# Reading a Nanobody Interface, One Mutation at a Time

The target is a bacterial protein, the PhnA protein N-terminal proteobacterial domain-containing protein. The binder is a nanobody of 122 residues, which meets its target mainly through three loops: CDR1, CDR2 and CDR3.

Target sequence: MAKGREKHQARLDAIGLLGKDLARRADKKCELCEGKGDLRPYDTAPDEEPSLDTIALFCADCRARLDGRDDPPETLRFLEIAIWNEHPPVQSSARTLIRRVDAPWARAALDML

Starting binder sequence: QVQLVESGGGLVQAGASLRLSCAASGSLVGSINAIFGWYRQAPGKQRELVAAISGATDTTNYADSVKGRFTISRDRAKNMVYLQMNSLKPEDTAVYYCNFKVLIGGTIKSSWGQGTQVTVSS

Backbone model:
Amino acid sequence: MAKGREKHQARLDAIGLLGKDLARRADKKCELCEGKGDLRPYDTAPDEEPSLDTIALFCADCRARLDGRDDPPETLRFLEIAIWNEHPPVQSSARTLIRRVDAPWARAALDML
Amino acid sequence: QVQLVESGGGLVQAGASLRLSCAASGSLVGSINAIFGWYRQAPGKQRELVAAISGATDTTNYADSVKGRFTISRDRAKNMVYLQMNSLKPEDTAVYYCNFKVLIGGTIKSSWGQGTQVTVSS
């Protein structure tokens, strides 16, 4: 129990240390949609050491989308660019989301991958 | 606004090479949340992506039908995007379009060139 809690806190502390670099990379915007609401670090690879290659800055809406919220497809068109993002945690998250979108534009974008 | 002008198309024999050029201009051309692409459209078919290059890292991707034969590249100093097309086949015959897509404020802005014809005879 004590060692599991210390390991969890150490991970949170490591993610916290990325905060300045993450905000600078993200230009203080959601790295998926460029929205500004309640930006938080999102851990895309919990089995890997936290780094700018595993952590991204996402708004509340995009975290909810990743958690399964069903948004209208036309509000998700930003995914057409985000699936090409240079940063692995953003790219992988965008690709996860676009595969769930039932719309011709999403199928066309996936065919280009 | 981004303006795109393609050049380099023509009539060639199967097995030949061509190099397409896309001259890009406008204030957004250097944006990192952007993608340059080459698309093509053959008569009676839908426009399809041929190759794309990321605005930030020059990471590339290709349609399966052109992998190993076509190469997309970019000259950032000249704002040029190129498509080197080797080992051309009659099925590569199409109008080729340069495309630029950029994410600004959550909205995709897309610009297209007018296209350049590539015809490959057997």
């Amino acid at each position: 129990m004590a060692k599991g809690r210390e390991k969890h806190q150490a991970r949170l502390d490591a993610i916290g240390l990325l905060g300045k670099d993450l905000a600078r990379r993200a230009d203080k915007k959601c790295e998926l949609c460029e929205g500004k609401g309640d930006l938080r670090p999102y851990d895309t690879a919990p089995d890997e050491e936290p780094s700018l290659d595993t952590i991204a800055l996402f708004c509340a809406d995009c975290r909810a989308r990743l958690d399964g919220r069903d948004d209208p497809p036309e509000t998700l068109r930003f995914l057409e660019i985000a699936i090409w993002n240079e940063h692995p945690p953003v790219q992988s998250s965008a690709r996860t989301l676009i595969r769930r979108v039932d719309a011709p534009w999403a199928r066309a974008a996936l065919d280009m991958l | 606004q981004v303006q795109l002008v393609e050049s380099g198309g023509g009539l060639v024999q199967a097995g030949a090479s061509l190099r397409l050029s896309c001259a890009a201009s406008g204030s957004l051309v250097g944006s990192i949340n952007a993608i340059f692409g080459w698309y093509r459209q053959a008569p009676g078919k839908q426009r399809e992506l041929v190759a794309a290059i990321s605005g930030a890292t020059d990471t590339t991707n290709y349609a399966d039908s052109v992998k190993g034969r076509f190469t997309i590249s970019r000259d950032r100093a000249k704002n040029m995007v190129y498509l080197q097309m080797n080992s051309l086949k009659p099925e590569d015959t199409a109008v080729y379009y340069c495309n630029f897509k950029v994410l600004i404020g959550g909205t995709i802005k897309s610009s297209w060139g007018q296209g350049t014809q590539v015809t490959v005879s057997s």

The target surface in question combines helix and loop residues. The helices supply R77, F78, E80, I81, W84 and M112; the loops supply K29, L32, C33, E34, G35, N85, E86 and L113. So there are greasy and aromatic side chains to cover, with acidic ones (E34, E80, E86) and basic ones (K29, R77) among them.

Every structure and every outcome below is computed by a prediction model, and no experiment has checked them. The starting binder has no placement on the target that the model is sure of. Each variant is compared with the current lead, the best design up to that point.

## 1. Position 31, in CDR1

Could you say whether, after S31->R, the binder attaches to the target better than before? Yes, it is predicted to attach better, and the mutation is carried forward.

The old role of S31 can't be described, because the starting design isn't reliably placed. In the variant, the binder's R31 makes light contact with the target's E34. Arginine is positive and glutamate negative, so attraction between them may contribute, though one slight contact is thin evidence.

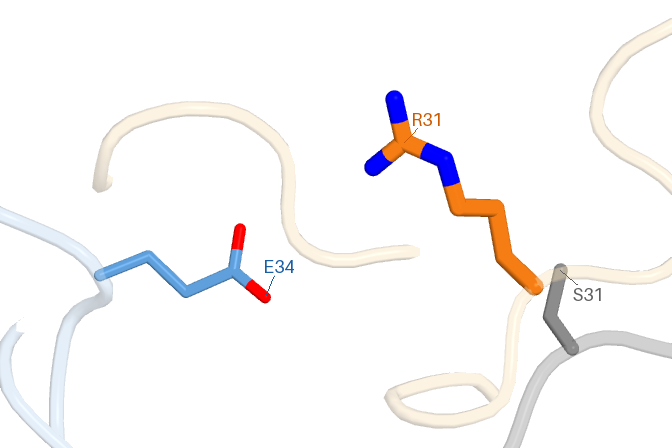
Close-up of S31->R, with the old side chain in gray, the new one in orange and the target's E34 in blue. Dashes in these pictures mark polar contacts in a single prediction; only those that persist from model to model count as bonds in the text.

## 2. Positions 34 and 105, in CDR1 and CDR3

How would you describe the binding consequence of the A34->S/G105->N variant? Improvement, by the model's prediction, and both mutations join the current lead.

At position 34, little changes: alanine and serine both just touch the target's I81. At position 105, the glycine's backbone hydrogen-bonds to E34, while the asparagine lightly touches C33 and E34 instead. A polar side chain may suit this mixed spot, but a hydrogen bond has gone, so the contacts don't really explain the gain. Nor can it be assigned to either mutation, since they arrive together.

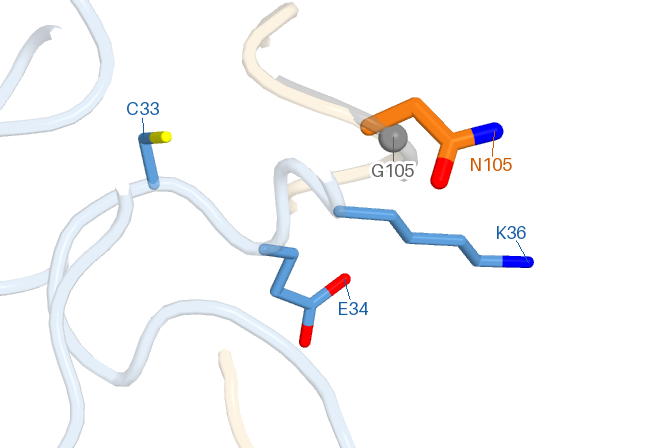
Close-up of G105->N, with the target's C33, E34 and K36 drawn.

## 3. Positions 32 and 108, in CDR1 and CDR3

Up, down or flat: where does predicted binding go after I32->R/I108->V? Up, and both mutations are kept.

I32 has no steady partner on the target, whereas R32 forms a salt bridge with E86. The neighboring R31 now forms one with E34 too, although it also sits near K29, which carries the same positive charge. At position 108, isoleucine packs against R77, F78 and I81; the smaller valine keeps R77 and I81 but loses F78. The new charge pairing is the likelier source of the gain, but the two mutations aren't separated here.

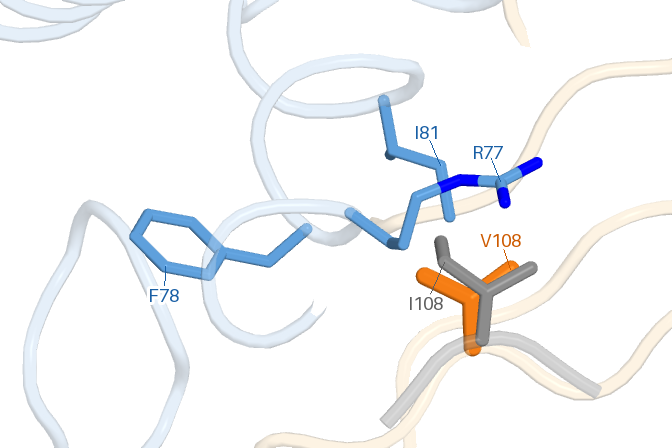
Close-up of I108->V, with the target's R77, F78 and I81 drawn.

## 4. Position 106, in CDR3

Better, worse or tie: which tag fits the G106->F variant? Tie, according to the prediction, so the current lead keeps its glycine.

G106 pairs with the target's C33, backbone to backbone. F106 preserves that pairing and lays its ring against C33 as well. Elsewhere, the binder's T59 and L103 gain contacts with W84 and I81, while N61 loses its contact with W84. The added aromatic surface apparently brings no net benefit, and the contacts don't show why.

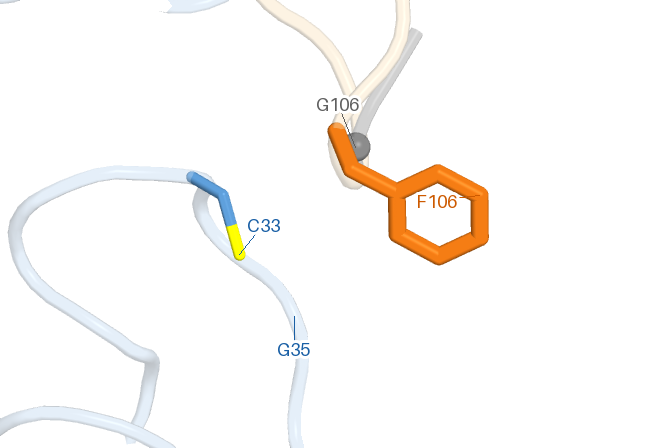
Close-up of G106->F, with the target's C33 and G35 drawn.

## 5. Positions 35 and 101, in CDR1 and CDR3

What does I35->V/K101->Y do to the interaction with the target? It loosens the interaction, the model predicts, and neither mutation is adopted.

I35 packs on both I81 and W84; the shorter V35 reaches only W84 here. At position 101, lysine and tyrosine alike make slight contact with E80 and I81, but tyrosine lacks the positive charge that suits acidic E80. R31 also loses its salt bridge with E34, and L103 trades its contact with C33 for one with I81. With two mutations made at once, the blame can't yet be divided.

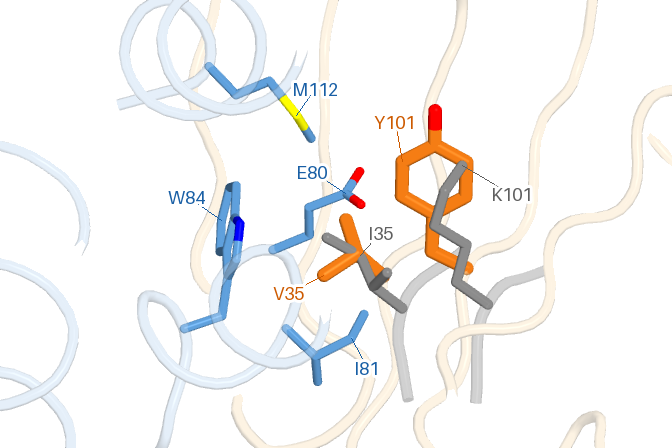
Close-up of I35->V/K101->Y, with the target's E80, I81, W84 and M112 drawn.

## 6. Position 101, in CDR3

Now change position 101 alone. Is K101->F tighter, looser or the same? Looser, on the model's verdict, and the lysine stays.

K101 lightly touches E80 and I81, while F101 touches only I81. Phenylalanine is greasy and uncharged, so it can't offer E80 the favorable charge that lysine can. That reading also fits the tyrosine variant, which kept the touch on E80 but not the charge.

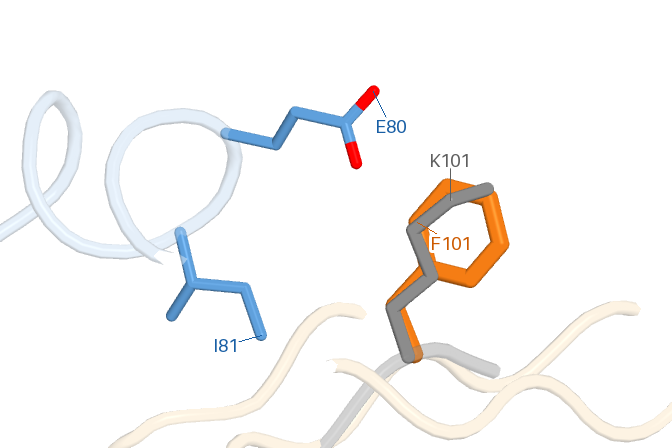
Close-up of K101->F, with the target's E80 and I81 drawn.

## 7. Positions 52 and 103, in CDR2 and CDR3

Does the binder attach better than before after A52->L/L103->R? No, it is predicted to attach far less well, and the current lead stands.

In the current lead, A52 brushes M112, while L103 packs on C33, E34 and F78. In the variant, the model no longer places either new residue reliably against the target. Putting a charged arginine where a greasy leucine met F78 is a plausible cause, but the larger side chain at position 52 could also contribute. This pair alone can't tell them apart.

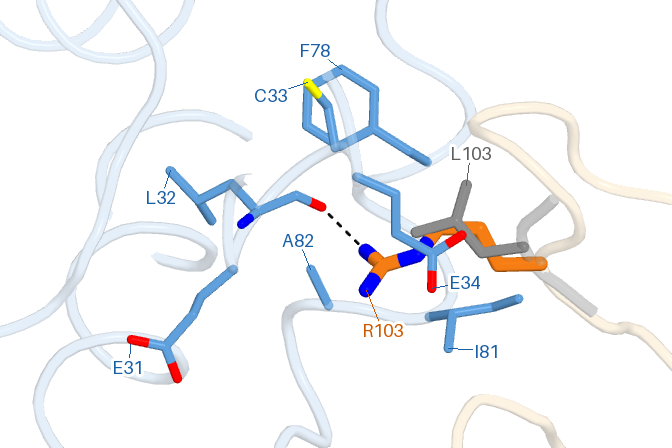
Close-up of L103->R in the A52->L/L103->R variant, with the target's E31, L32, C33, E34, F78, I81 and A82 drawn.

## 8. Position 54, in CDR2

A verdict on the predicted binding consequence of S54->L? Decline, so the serine remains.

This one is instructive, because the local contact grows. S54 only grazes W84, whereas L54 packs against it, as a greasy side chain beside an aromatic one might. Meanwhile, V108 in CDR3 loses its contact with R77. Whether that loss accounts for the decline is unclear; the contacts show only that more packing at one point needn't help the whole.

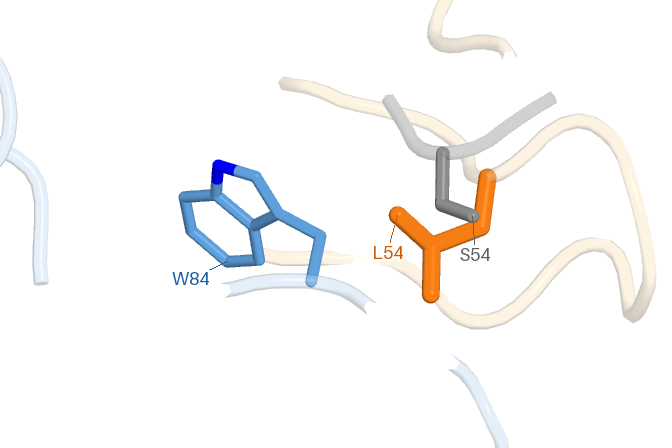
Close-up of S54->L, with the target's W84 drawn.

## 9. Position 104, in CDR3

Does predicted binding go up, down or stay flat after I104->L? Flat, and the isoleucine is retained.

I104 just reaches E34, and L104 has no lasting contact at all. The two side chains are similar in size and greasiness, which fits a small effect. More puzzling, L103 loses its contact with C33 and G106 loses its backbone pairing with the same residue, yet the prediction hardly moves. The contacts don't explain that tolerance.

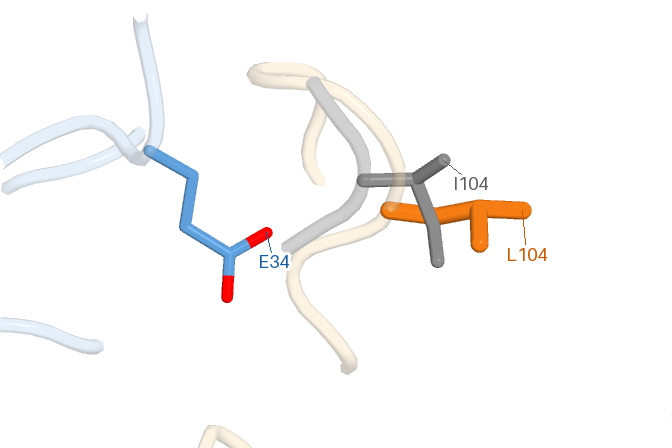
Close-up of I104->L, with the target's E34 drawn.

## 10. Position 32, in CDR1

Would you tag the R32->W variant better, worse or tie? Worse, and by a large margin in the prediction, so arginine stays.

R32 holds a salt bridge with E86. W32 finds no steady partner, and R31 loses its salt bridge with E34 as well, while L103 lets go of C33. Tryptophan is large and aromatic but carries no charge, so it can't replace arginine's attraction to an acidic residue.

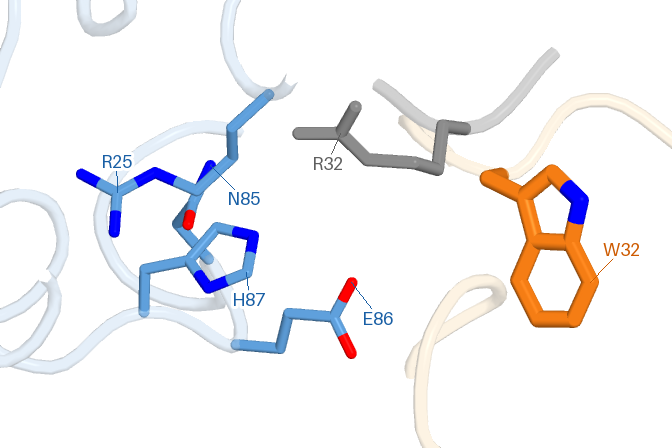
Close-up of R32->W, with the target's R25, N85, E86 and H87 drawn.

## 11. Position 35, in CDR1

What does I35->Y do to the interaction? It loosens it, by the model's estimate, and the current lead is unchanged.

I35 packs on I81 and W84 together. Y35 still packs on I81 but gives up W84. Tyrosine is bulkier and more polar than isoleucine, so it may fit less comfortably between these two greasy neighbors.

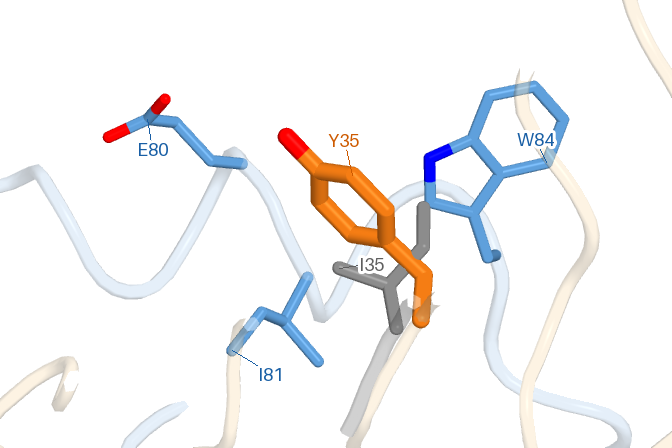
Close-up of I35->Y, with the target's E80, I81 and W84 drawn.

## 12. Position 56, in CDR2

Tighter, looser or the same after A56->V? Looser, the model predicts, and the alanine is kept.

A56 packs against E86, the same residue that R32 engages from CDR1. V56 makes no steady contact. The mutation adds only a little bulk, but that may be enough to disturb a close approach.

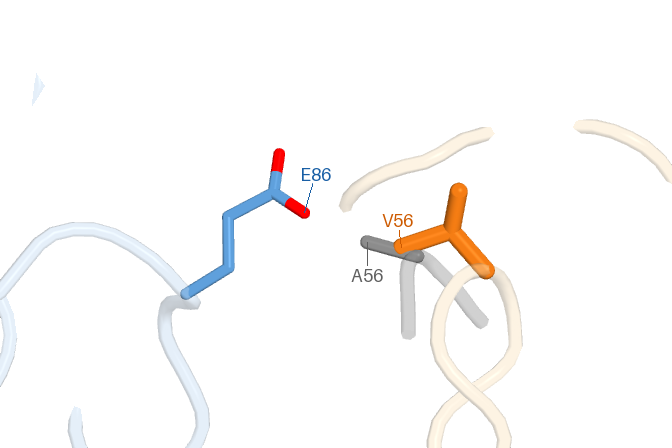
Close-up of A56->V, with the target's E86 drawn.

## 13. Position 108, in CDR3

Does V108->T help the binder attach better than before? No, it is predicted to attach about as before, so valine remains.

V108 packs on R77 and I81. T108 keeps R77, loses I81, and uses its side chain to hydrogen-bond to the backbone of R77 and F78. Threonine is about valine's size but polar, so the result looks like an even trade of greasy contact for hydrogen bonding.

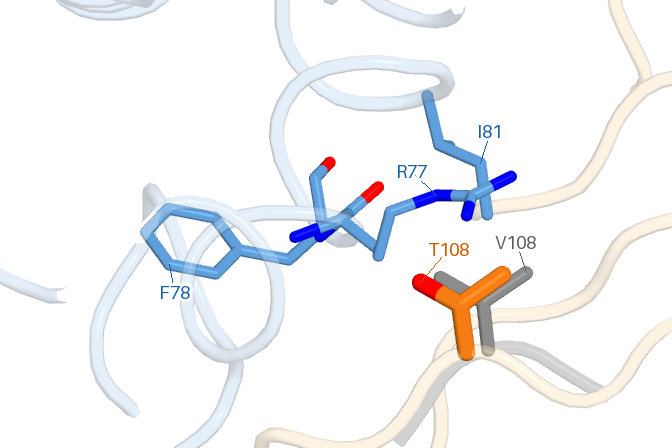
Close-up of V108->T, with the target's R77, F78 and I81 drawn.

## 14. Position 103, in CDR3

This time A52 is left alone. What verdict describes the consequence of L103->R? Decline, and a large one in the prediction; the leucine stays.

L103 packs on C33, E34 and F78, whereas R103 has no reliable placement. The mutation is therefore enough by itself for a large predicted loss, although A52->L remains untested alone. Arginine could in principle attract E34, but that evidently doesn't make up for losing a greasy side chain here.

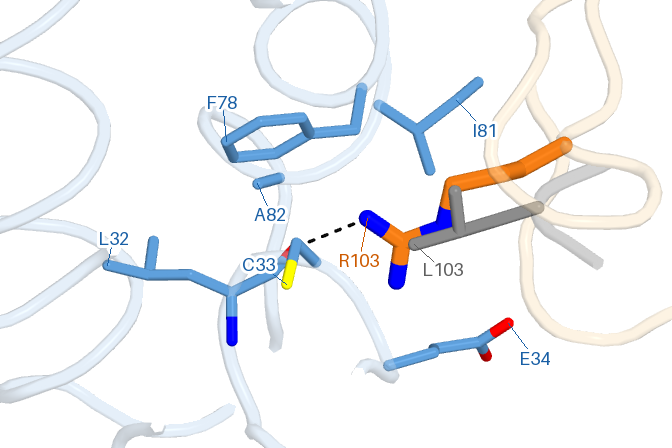
Close-up of L103->R, with the target's L32, C33, E34, F78, I81 and A82 drawn.

## 15. Position 106, in CDR3

Return to the glycine that phenylalanine replaced without effect. Up, down or flat after G106->K? Up, in the model's prediction, and lysine enters the current lead.

K106 keeps the backbone pairing with C33 and adds side-chain contact with both C33 and G35. L103 also gains contact with I81. Phenylalanine touched C33 but not G35, so lysine's longer, flexible chain may be what covers this spot more fully.

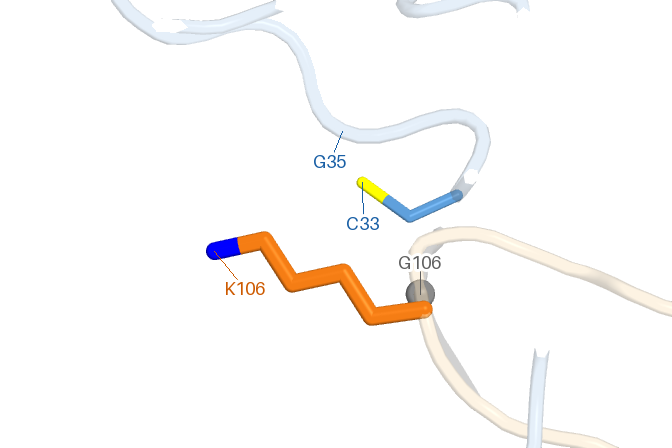
Close-up of G106->K, with the target's C33 and G35 drawn.

## 16. Positions 35 and 106, in CDR1 and CDR3

Which tag suits I35->V/K106->R: better, worse or tie? Tie, as predicted, and the current lead stays as it is.

V35 packs on I81 and W84, just as I35 does. R106 keeps the backbone pairing with C33 and the contacts with C33 and G35. Both exchanges preserve the general character of the side chain, greasy for greasy and positive for positive, which fits the unchanged result.

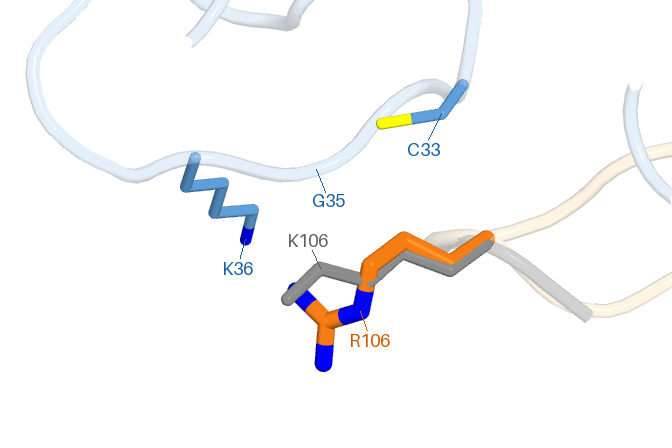
Close-up of K106->R, with the target's C33, G35 and K36 drawn.

## 17. Position 35, in CDR1

And what does I35->V do on its own? Nothing notable; the interaction is predicted to hold, and isoleucine is kept.

Both residues pack on I81 and W84, so valine's smaller size seems sufficient. This makes K101->Y the likelier culprit in the earlier I35->V/K101->Y pair, though the current lead has changed since then.

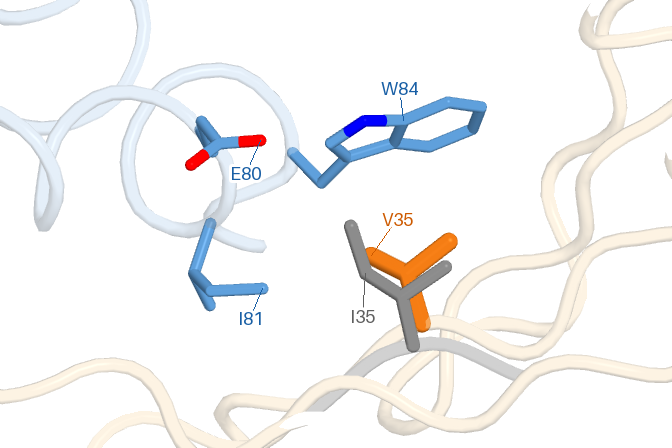
Close-up of I35->V, with the target's E80, I81 and W84 drawn.

## The best design

The overall best is the variant that introduced G106->K. Relative to the start, it carries S31->R, I32->R, A34->S, G105->N, G106->K and I108->V. It is predicted to bind far better than the starting design, and the model is now confident of its interface.

Final binder sequence: QVQLVESGGGLVQAGASLRLSCAASGSLVGRRNSIFGWYRQAPGKQRELVAAISGATDTTNYADSVKGRFTISRDRAKNMVYLQMNSLKPEDTAVYYCNFKVLINKTVKSSWGQGTQVTVSS

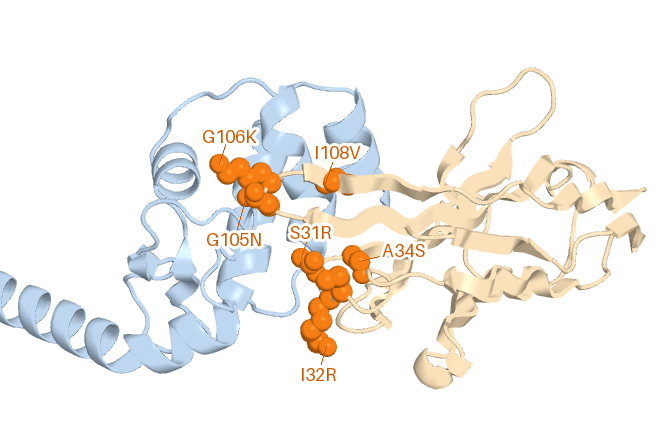
The whole final complex, with the target in pale blue, the binder in pale orange, and the side chains that differ from the start as orange spheres.

## What this target wants from a binder

The predictions favor positive charge in CDR1. Arginine at 31 faces E34 and arginine at 32 faces E86; at 32, uncharged tryptophan is predicted to be very costly. Lysine at 101, near acidic E80, also looks worth keeping, since phenylalanine there does worse and tyrosine did worse in a pair.

They also favor a greasy core. Leucine at 103, against C33, E34, F78 and I81, is the clearest case, and arginine there is best avoided. Position 35 wants a compact greasy residue, isoleucine or valine, against I81 and W84, rather than tyrosine.

In CDR2, small residues are preferred: alanine at 56 beside E86 and serine at 54 beside W84, where bulkier greasy replacements lose ground. Leucine at 52 is unresolved, because it was tried only alongside a damaging mutation.

At 106, a long positive side chain over C33 and G35 is favored; arginine appears to match lysine, though only in a pair, and phenylalanine adds nothing over glycine. Position 108 accepts valine or threonine, and 104 accepts isoleucine or leucine. Serine at 34 and asparagine at 105 helped together, so their separate worth remains open.